Target, a UPAR/Ly6 domain-containing protein from Ascaridoidea (possibly a single domain of it): MRFLHSVCCALLINFFFASSMYSCYDGFVGRIRHSSNAEFHYFNETRMCAAKSCIHVTLYNAVDRQGTYRQGISMRCAYTGGDRNLCGTSNCTELQHYNGMRGKFSFCCCEGNGCNIASESSLLTLYAGDDPHKEDKVKGTATRSFAYLSLFIVVFCLL

Starting design, a 72-residue minibinder: DDDDEFAVRYIPFKDKKGKDKLRLTPISYSEELPDDDIIVFLVDGEEVTITMKEFKKLLKESGGNTVDIDLN

Predicted complex (target, then binder):
Amino acid sequence: MRFLHSVCCALLINFFFASSMYSCYDGFVGRIRHSSNAEFHYFNETRMCAAKSCIHVTLYNAVDRQGTYRQGISMRCAYTGGDRNLCGTSNCTELQHYNGMRGKFSFCCCEGNGCNIASESSLLTLYAGDDPHKEDKVKGTATRSFAYLSLFIVVFCLL
Amino acid sequence: DDDDEFAVRYIPFKDKKGKDKLRLTPISYSEELPDDDIIVFLVDGEEVTITMKEFKKLLKESGGNTVDIDLN
Repeated sequence: MRFLHSVCCALLINFFFASSMYSCYDGFVGRIRHSSNAEFHYFNETRMCAAKSCIHVTLYNAVDRQGTYRQGISMRCAYTGGDRNLCGTSNCTELQHYNGMRGKFSFCCCEGNGCNIASESSLLTLYAGDDPHKEDKVKGTATRSFAYLSLFIVVFCLL
Repeated sequence: DDDDEFAVRYIPFKDKKGKDKLRLTPISYSEELPDDDIIVFLVDGEEVTITMKEFKKLLKESGGNTVDIDLN
């Protein structure tokens, strides 16, 4: 009697172990501007990938070598030793360089199907922040309290 | 690289006969990965699985580019 119950529980546990991969989003949701005078082009490119963990990178103000500015959320599967090291260190890691781009990034890892999704509220908060590539026409030098408030809103919404 | 883990991109599509299929594109893959590993995809809220052994076989037959599997 008890041995049969233990075998059934073990079979269920083994079945869950066989599902050790997660489905992750793979792509970019955000906006891109090719020069400081160009209009933003908005992207929502999402594909799927399967891996042991998912990656969610917030691009606050990313610029590549060609001067293309990006703001949004990059999603992908984790697979490199570097990914594993960053994922094992903390929930999220701030970066100044990512994928050949320079700027401000938050590199976050998660385990769970679709856990790295780009939420609409996070994107709206991100877009409301300063755009250093475009130069704010209202004020290039925000007051300390204004810039401080913008940083709090972004951090609060990302938590 | 021997530290890299398995990762694969996948896209559901319909072939020219209207059959549901899944196109797999490896991001990170090694022949040394265990054959008995299970690869799990989430398609329209349902889990679809193949073994690593089956994936290796299909990838070799395709010439190492992409793999199409049936969802039906």

The site on the target includes strand residues S19 to S23, D26 and R47 to A51, loops bearing Y79, T80 and N113, and helical residues G81, R84 and N85. At the start, the binder's first strand pairs with the target's backbone at M48 and A50, while its second strand lies against target Y79. All structures and outcomes here are computed predictions, not measurements.

## Mutant 1: D3Y and S28M

Once D3Y and S28M are made, the predicted interaction with the target is severely undermined. Binder D3, in the N-terminal loop, hydrogen-bonds through its backbone to target R84, and binder S28, on the second strand, touches target Y79. The mutant cannot be placed reliably, so neither larger side chain can be singled out.

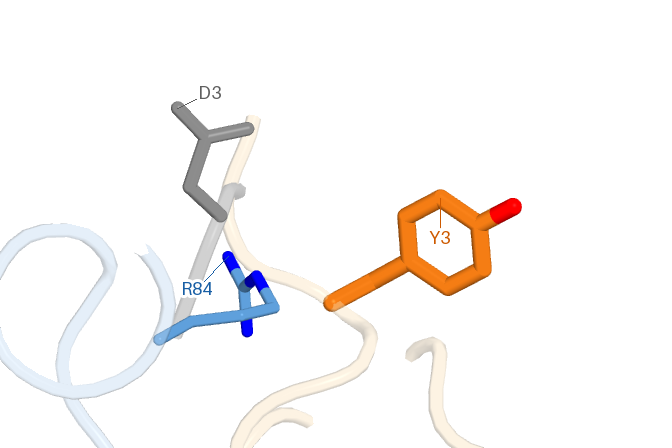
D3Y near target R84, with the mutant laid onto the earlier pose, the old side chain gray, the new one orange and the target blue. Only one of the repeated predictions is pictured each time, with dashes for its possible hydrogen bonds; some don't hold up in repeat predictions, and the text doesn't count them.

## Mutant 2: F6Y and Y10N

With F6Y and Y10N introduced, predicted affinity falls sharply. On the binder's first strand, F6 touches target M21, while Y10 hydrogen-bonds to target S23, pairs with the M48 backbone and lies across M48, C49 and A50. No dependable pose emerges. Asparagine may be too small to cover that surface, or the added hydroxyl at position 6 may suit it poorly.

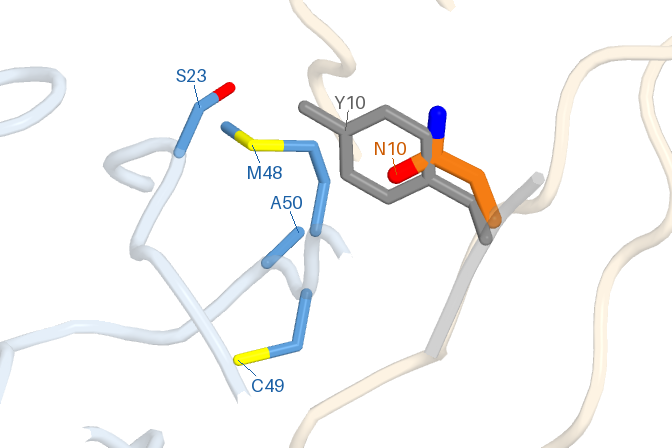
Y10N, laid onto the earlier pose, with target S23, M48, C49 and A50.

## Mutant 3: D2F and V40I

Together, D2F and V40I are predicted to enhance binding, and both are carried forward. Binder D2 has no stable contact, whereas F2 rests against target Y79, T80 and G81. On the third strand, binder V40 only grazes the target, but I40 forms backbone hydrogen bonds with target M21 and S23. Some hydrogen bonds are lost, from binder E5 to target Y79 and from binder Y10 and L42 to target S23. Aromatic burial and closer strand pairing may outweigh these losses.

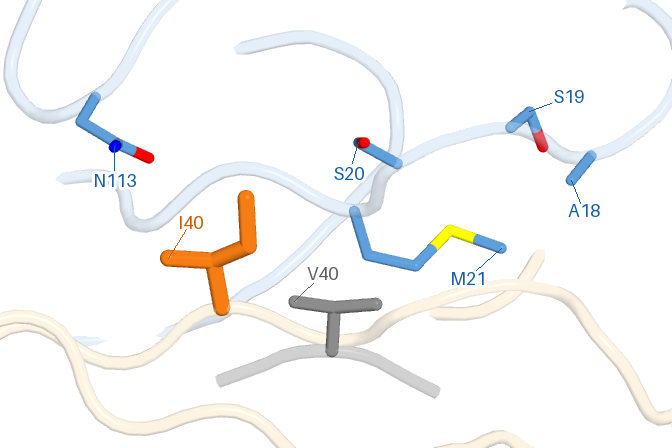
V40I with target S19, S20, M21 and N113.

## Mutant 4: A7F and S28F

If A7F and S28F were made, predicted binding would be badly compromised relative to the best design so far. Binder A7 and S28 both sit against target Y79, and with phenylalanines there the binding mode becomes uncertain. The rings may crowd the tyrosine.

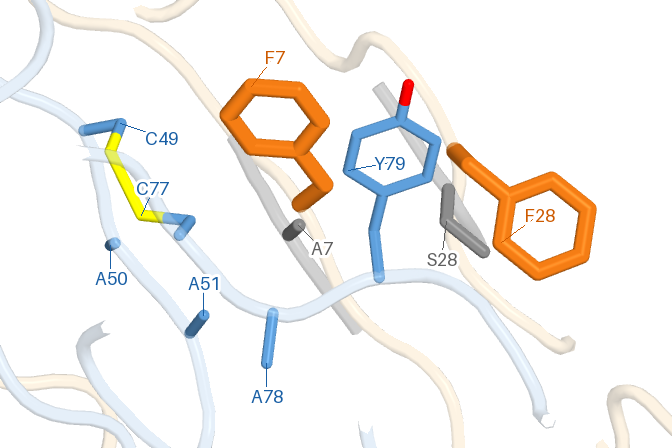
A7F and S28F with target A50, A51, A78 and Y79.

## Mutant 5: D1H, D36F, D37S and I40W

For D1H, D36F, D37S and I40W combined, the prediction is much worse binding. Binder loop residues D1 and D36 make little or no contact, but D37 hydrogen-bonds to target S19 and touches M21, and binder I40 pairs with the same target strand. The mutant has no reliable pose. Tryptophan could obstruct the pairing, though the other mutations may contribute.

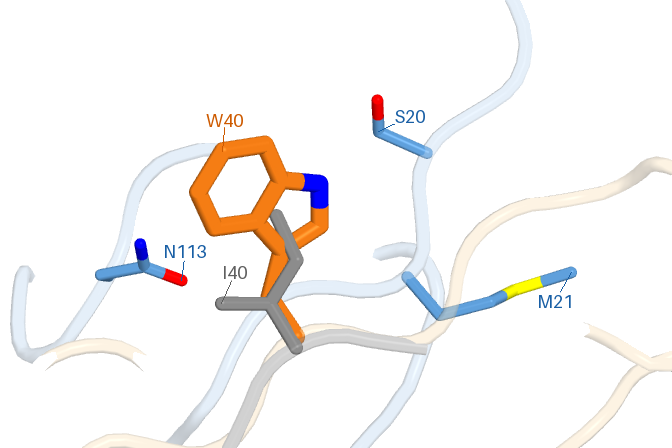
I40W with target S20, M21 and N113.

## Mutant 6: F2I and E5I

For the mutant carrying F2I and E5I, we expect far weaker binding than for the best design so far. Binder I2 loses the contacts of F2 with target Y79, T80 and G81. In the same loop, binder I5 touches target Y79, T80 and R84 but cannot keep the glutamate's salt bridge to R84. Binder L42 also leaves target N113. The new nonpolar contacts apparently do not make up for these losses.

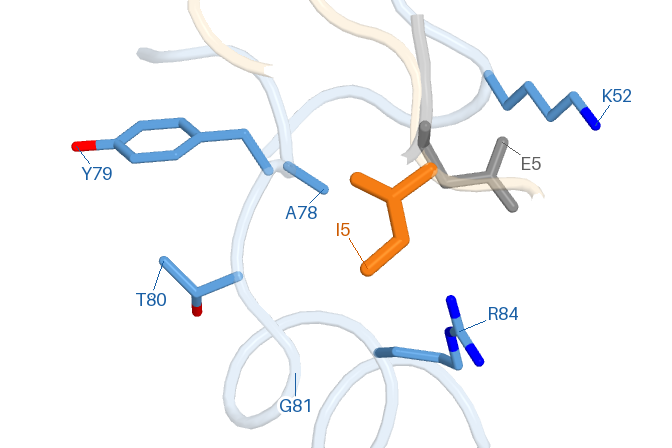
E5I with target Y79, T80, G81 and R84.

## Mutant 7: V8T

Once V8T is made, the modelled interaction weakens. Binder T8 keeps the first strand's backbone bond to target A50. At target S23, binder Y10 regains its hydrogen bond while binder I40 loses its backbone pairing. Threonine resembles valine in shape, so the cost may come from placing a hydroxyl where a methyl group fits better.

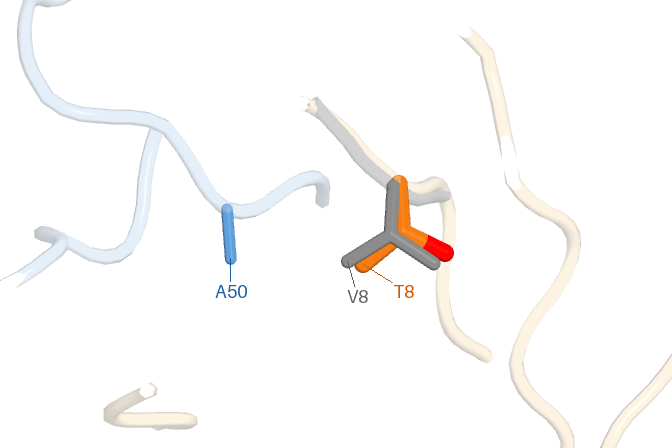
V8T beside target A50.

## Mutant 8: D3K and D36L

With D3K and D36L introduced, computed affinity drops steeply, and the complex cannot be modelled with confidence. Binder loop residues D3 and D36 only brush target Y79 and A18, respectively, so their contacts do not explain the result. Both mutations remove negative charge, and lysine might be unfavorable in a loop near target R84.

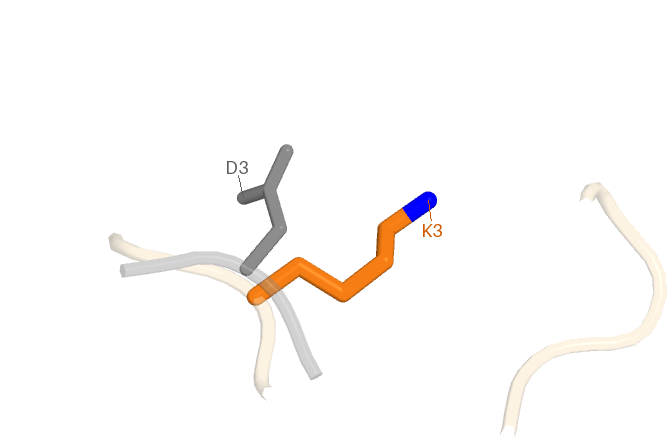
D3K, with no target residue close enough to be drawn.

## Mutant 9: D1S and F6L

D1S and F6L together are predicted to reduce binding greatly. Binder position 1 stays free of the target, and L6 still touches target M21. Binder Y10 and L42 regain hydrogen bonds to target S23, but binder D37 loses target M21 and binder I38 loses its backbone bond to target S19. The smaller leucine may support this end of the interface less well, although its effect is not isolated.

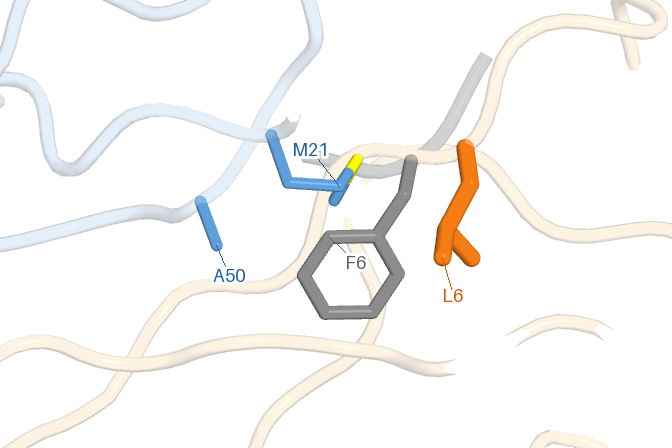
F6L with target M21 and A50.

## Mutant 10: P26V and D37T

If P26V and D37T were made, modelled binding would improve, so both join the best design so far. Binder position 26 has no lasting target contact with either residue, though valine generally suits a strand better than proline. Binder T37 gives up the aspartate's hydrogen bonds to target S19 and lies along S19, S20 and M21, where an uncharged side chain may be easier to bury. Binder F6 also reaches target A50.

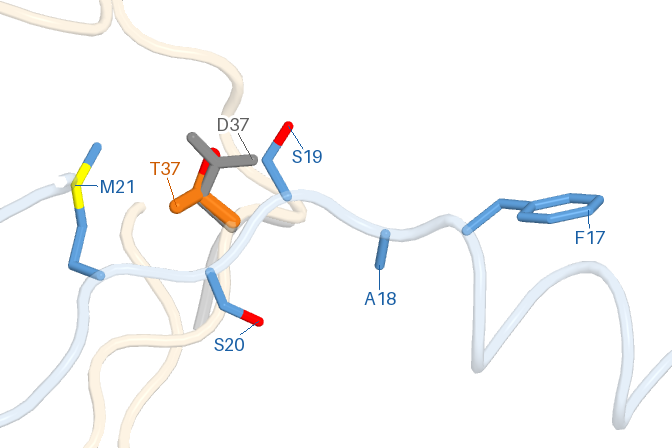
D37T with target S19, S20 and M21.

## Mutant 11: F6Y and F41Y

For F6Y with F41Y, the prediction is a large loss of binding. Binder F6 touches target M21 and A50, and binder F41, on the third strand, also meets A50. With tyrosines, no trustworthy pose is found. Each mutation adds only a hydroxyl, which suggests that this nonpolar patch lacks room or a bonding partner for at least one of them.

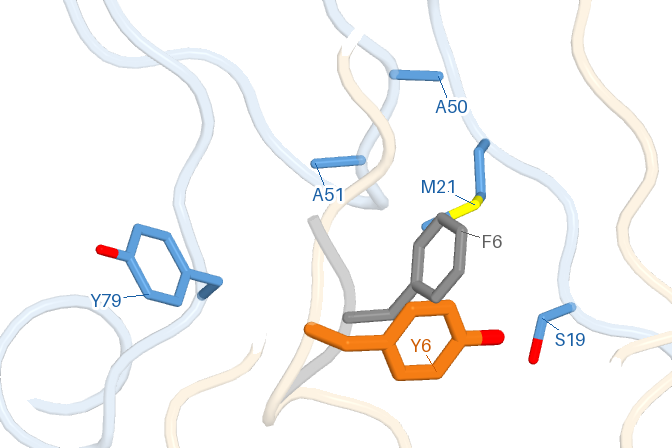
F6Y with target S19, M21, A50 and Y79.

## Mutant 12: E5Q, Y10D, F41K and L42A

For the mutant combining E5Q, Y10D, F41K and L42A, we expect much weaker binding. Binder E5 now only skims target Y79, but the other positions are closely engaged: Y10 with target S23, M48 and C49, F41 with target A50, and L42 with target S23 and N113. The mutant's placement is uncertain. Charges replacing aromatic rings, along with a shortened leucine, plausibly strip away too much hydrophobic surface.

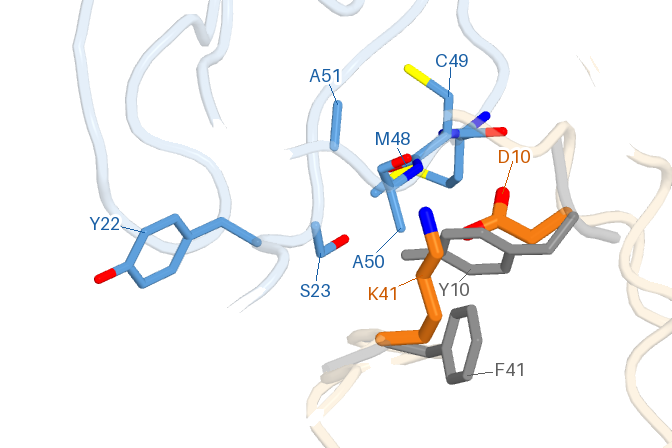
Y10D and F41K, laid onto the earlier pose, with target S23, M48, C49 and A50.

## Mutant 13: S28M

Once S28M is made on its own, the predicted interaction is undermined. Binder M28 touches target Y79 just as serine does, and no other contact changes, so the contacts leave the decline unexplained.

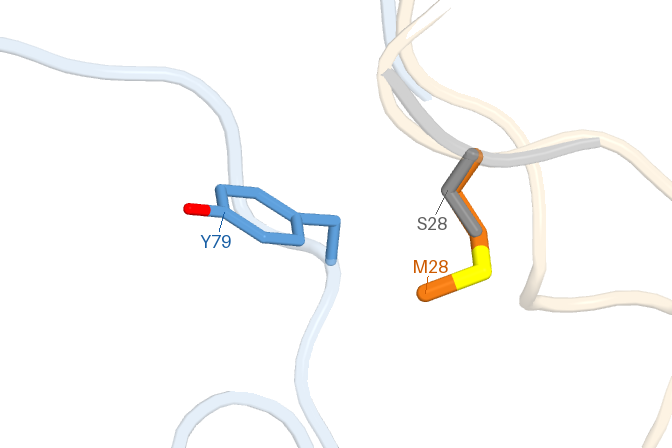
S28M beside target Y79.

## Mutant 14: S28H

With S28H introduced, predicted affinity falls a long way. Binder S28 rests against target Y79, but the histidine mutant yields no credible pose. A rigid ring may be harder to accommodate here than serine or flexible methionine, which also fits the result for mutant 4.

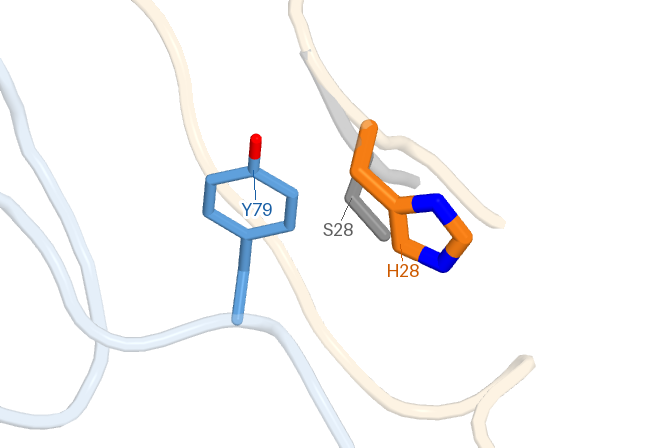
S28H beside target Y79.

## Mutant 15: L33N

L33N is predicted to enhance binding and is carried forward. Leucine and asparagine at this binder loop position both make only marginal contact with target M21. The contacts do not account for the gain, though a polar residue may suit the loop better.

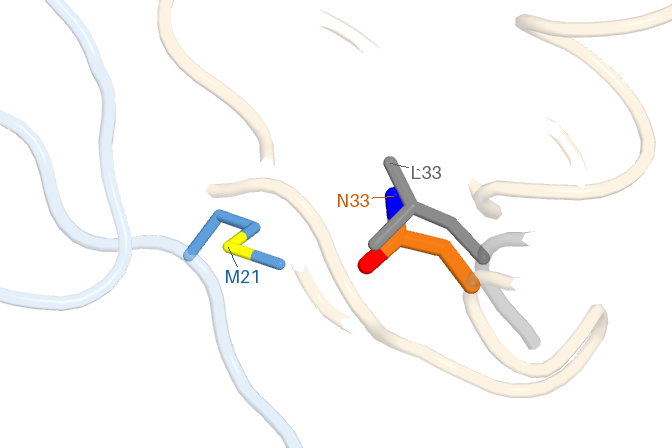
L33N near target M21.

## Mutant 16: I40V

If I40V were made, restoring the starting residue, predicted binding would suffer. Binder V40 retains the backbone bonds to target M21 and S23 and the contact with N113, so that pairing does not require isoleucine. The extra methyl group of isoleucine may simply fill the space better.

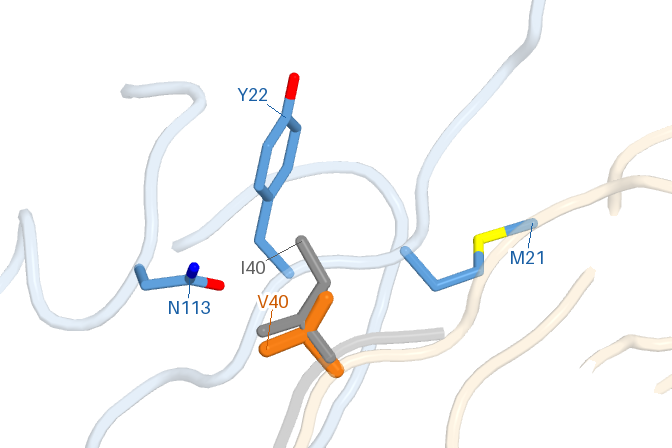
I40V with target M21, Y22 and N113.

## Mutant 17: E5L, I11K, S28M and E32K

For E5L, I11K, S28M and E32K together, the prediction is better binding, and all are kept. Binder E5 by now only grazes target R84, whereas L5 settles against target Y79 and T80. Binder M28 meets Y79 more closely than S28 does in the preceding design, while binder F6 loses target A50. Neither new lysine contacts the target steadily. Because S28M alone is unfavorable in mutant 13, a nonpolar cluster completed by L5 is a plausible explanation, but no single mutation can be credited.

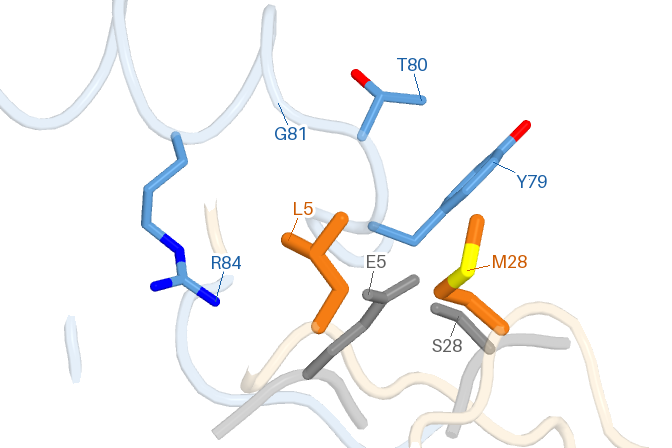
E5L and S28M with target Y79, T80, G81 and R84.

## Mutant 18: I27F and I40V

For the mutant with I27F and I40V, we expect far weaker binding than for the best design so far. On the second strand, binder F27 loses the isoleucine's contact with target Y79, while V40 keeps its backbone pairing. Binder F6 regains target A50, but binder L5 leaves target T80 and binder L42 leaves target N113. I40V alone costs less in mutant 16, suggesting that the phenylalanine adds to the penalty.

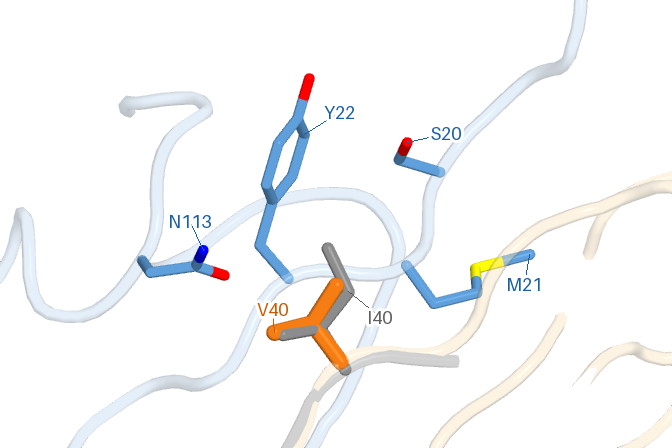
I40V with target S20, M21, Y22 and N113.

## The best design and what the target favors

Mutant 17 is the best design overall, with a confidently modelled interface and far better predicted binding than the start. It carries D2F, E5L, I11K, P26V, S28M, E32K, L33N, D37T and V40I.

Final design: DFDDLFAVRYKPFKDKKGKDKLRLTVIMYSEKNPDDTIIIFLVDGEEVTITMKEFKKLLKESGGNTVDIDLN

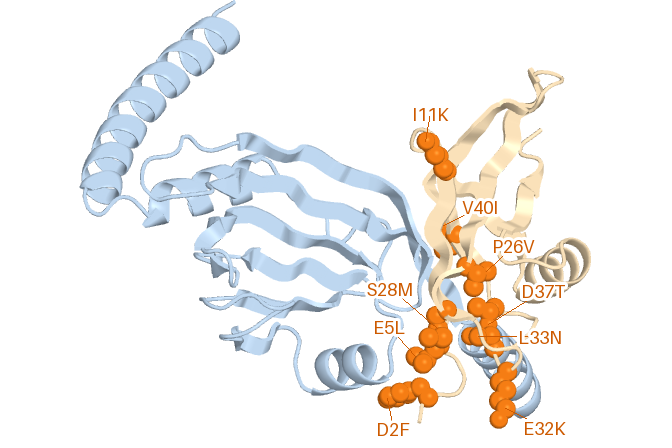
The whole final complex, with the target pale blue, the binder pale orange and side chains that differ from the start as orange spheres.

The predictions favor a binder that pairs with both exposed target strands: binder V8 and Y10 with target A50 and M48, and binder I38 and I40 with target S19, M21 and S23. Valine is preferred to threonine at position 8, and isoleucine to valine at 40. Binder F6, Y10, F41 and L42 supply aromatic and nonpolar cover over target M21, M48, C49, A50 and N113, with the small, uncharged T37 at the edge.

Around target Y79, the favored arrangement is a small A7 with aliphatic L5 and I27; M28 is favorable only in combination. Nearby, binder F2 finally rests on target G81, R84 and N85. Polar contacts complete the interface, with salt bridges from binder D4 to target R84 and binder R9 to target D26, and a hydrogen bond from binder E47 to target N113.

The predictions argue most directly against histidine at binder position 28. Evidence from combined mutations also disfavors aromatic rings at 7, 27 and 28, tryptophan at 40, hydroxyls or charges at 6 and 41, loss of the rings at 2, 6 and 10, and replacement of D3.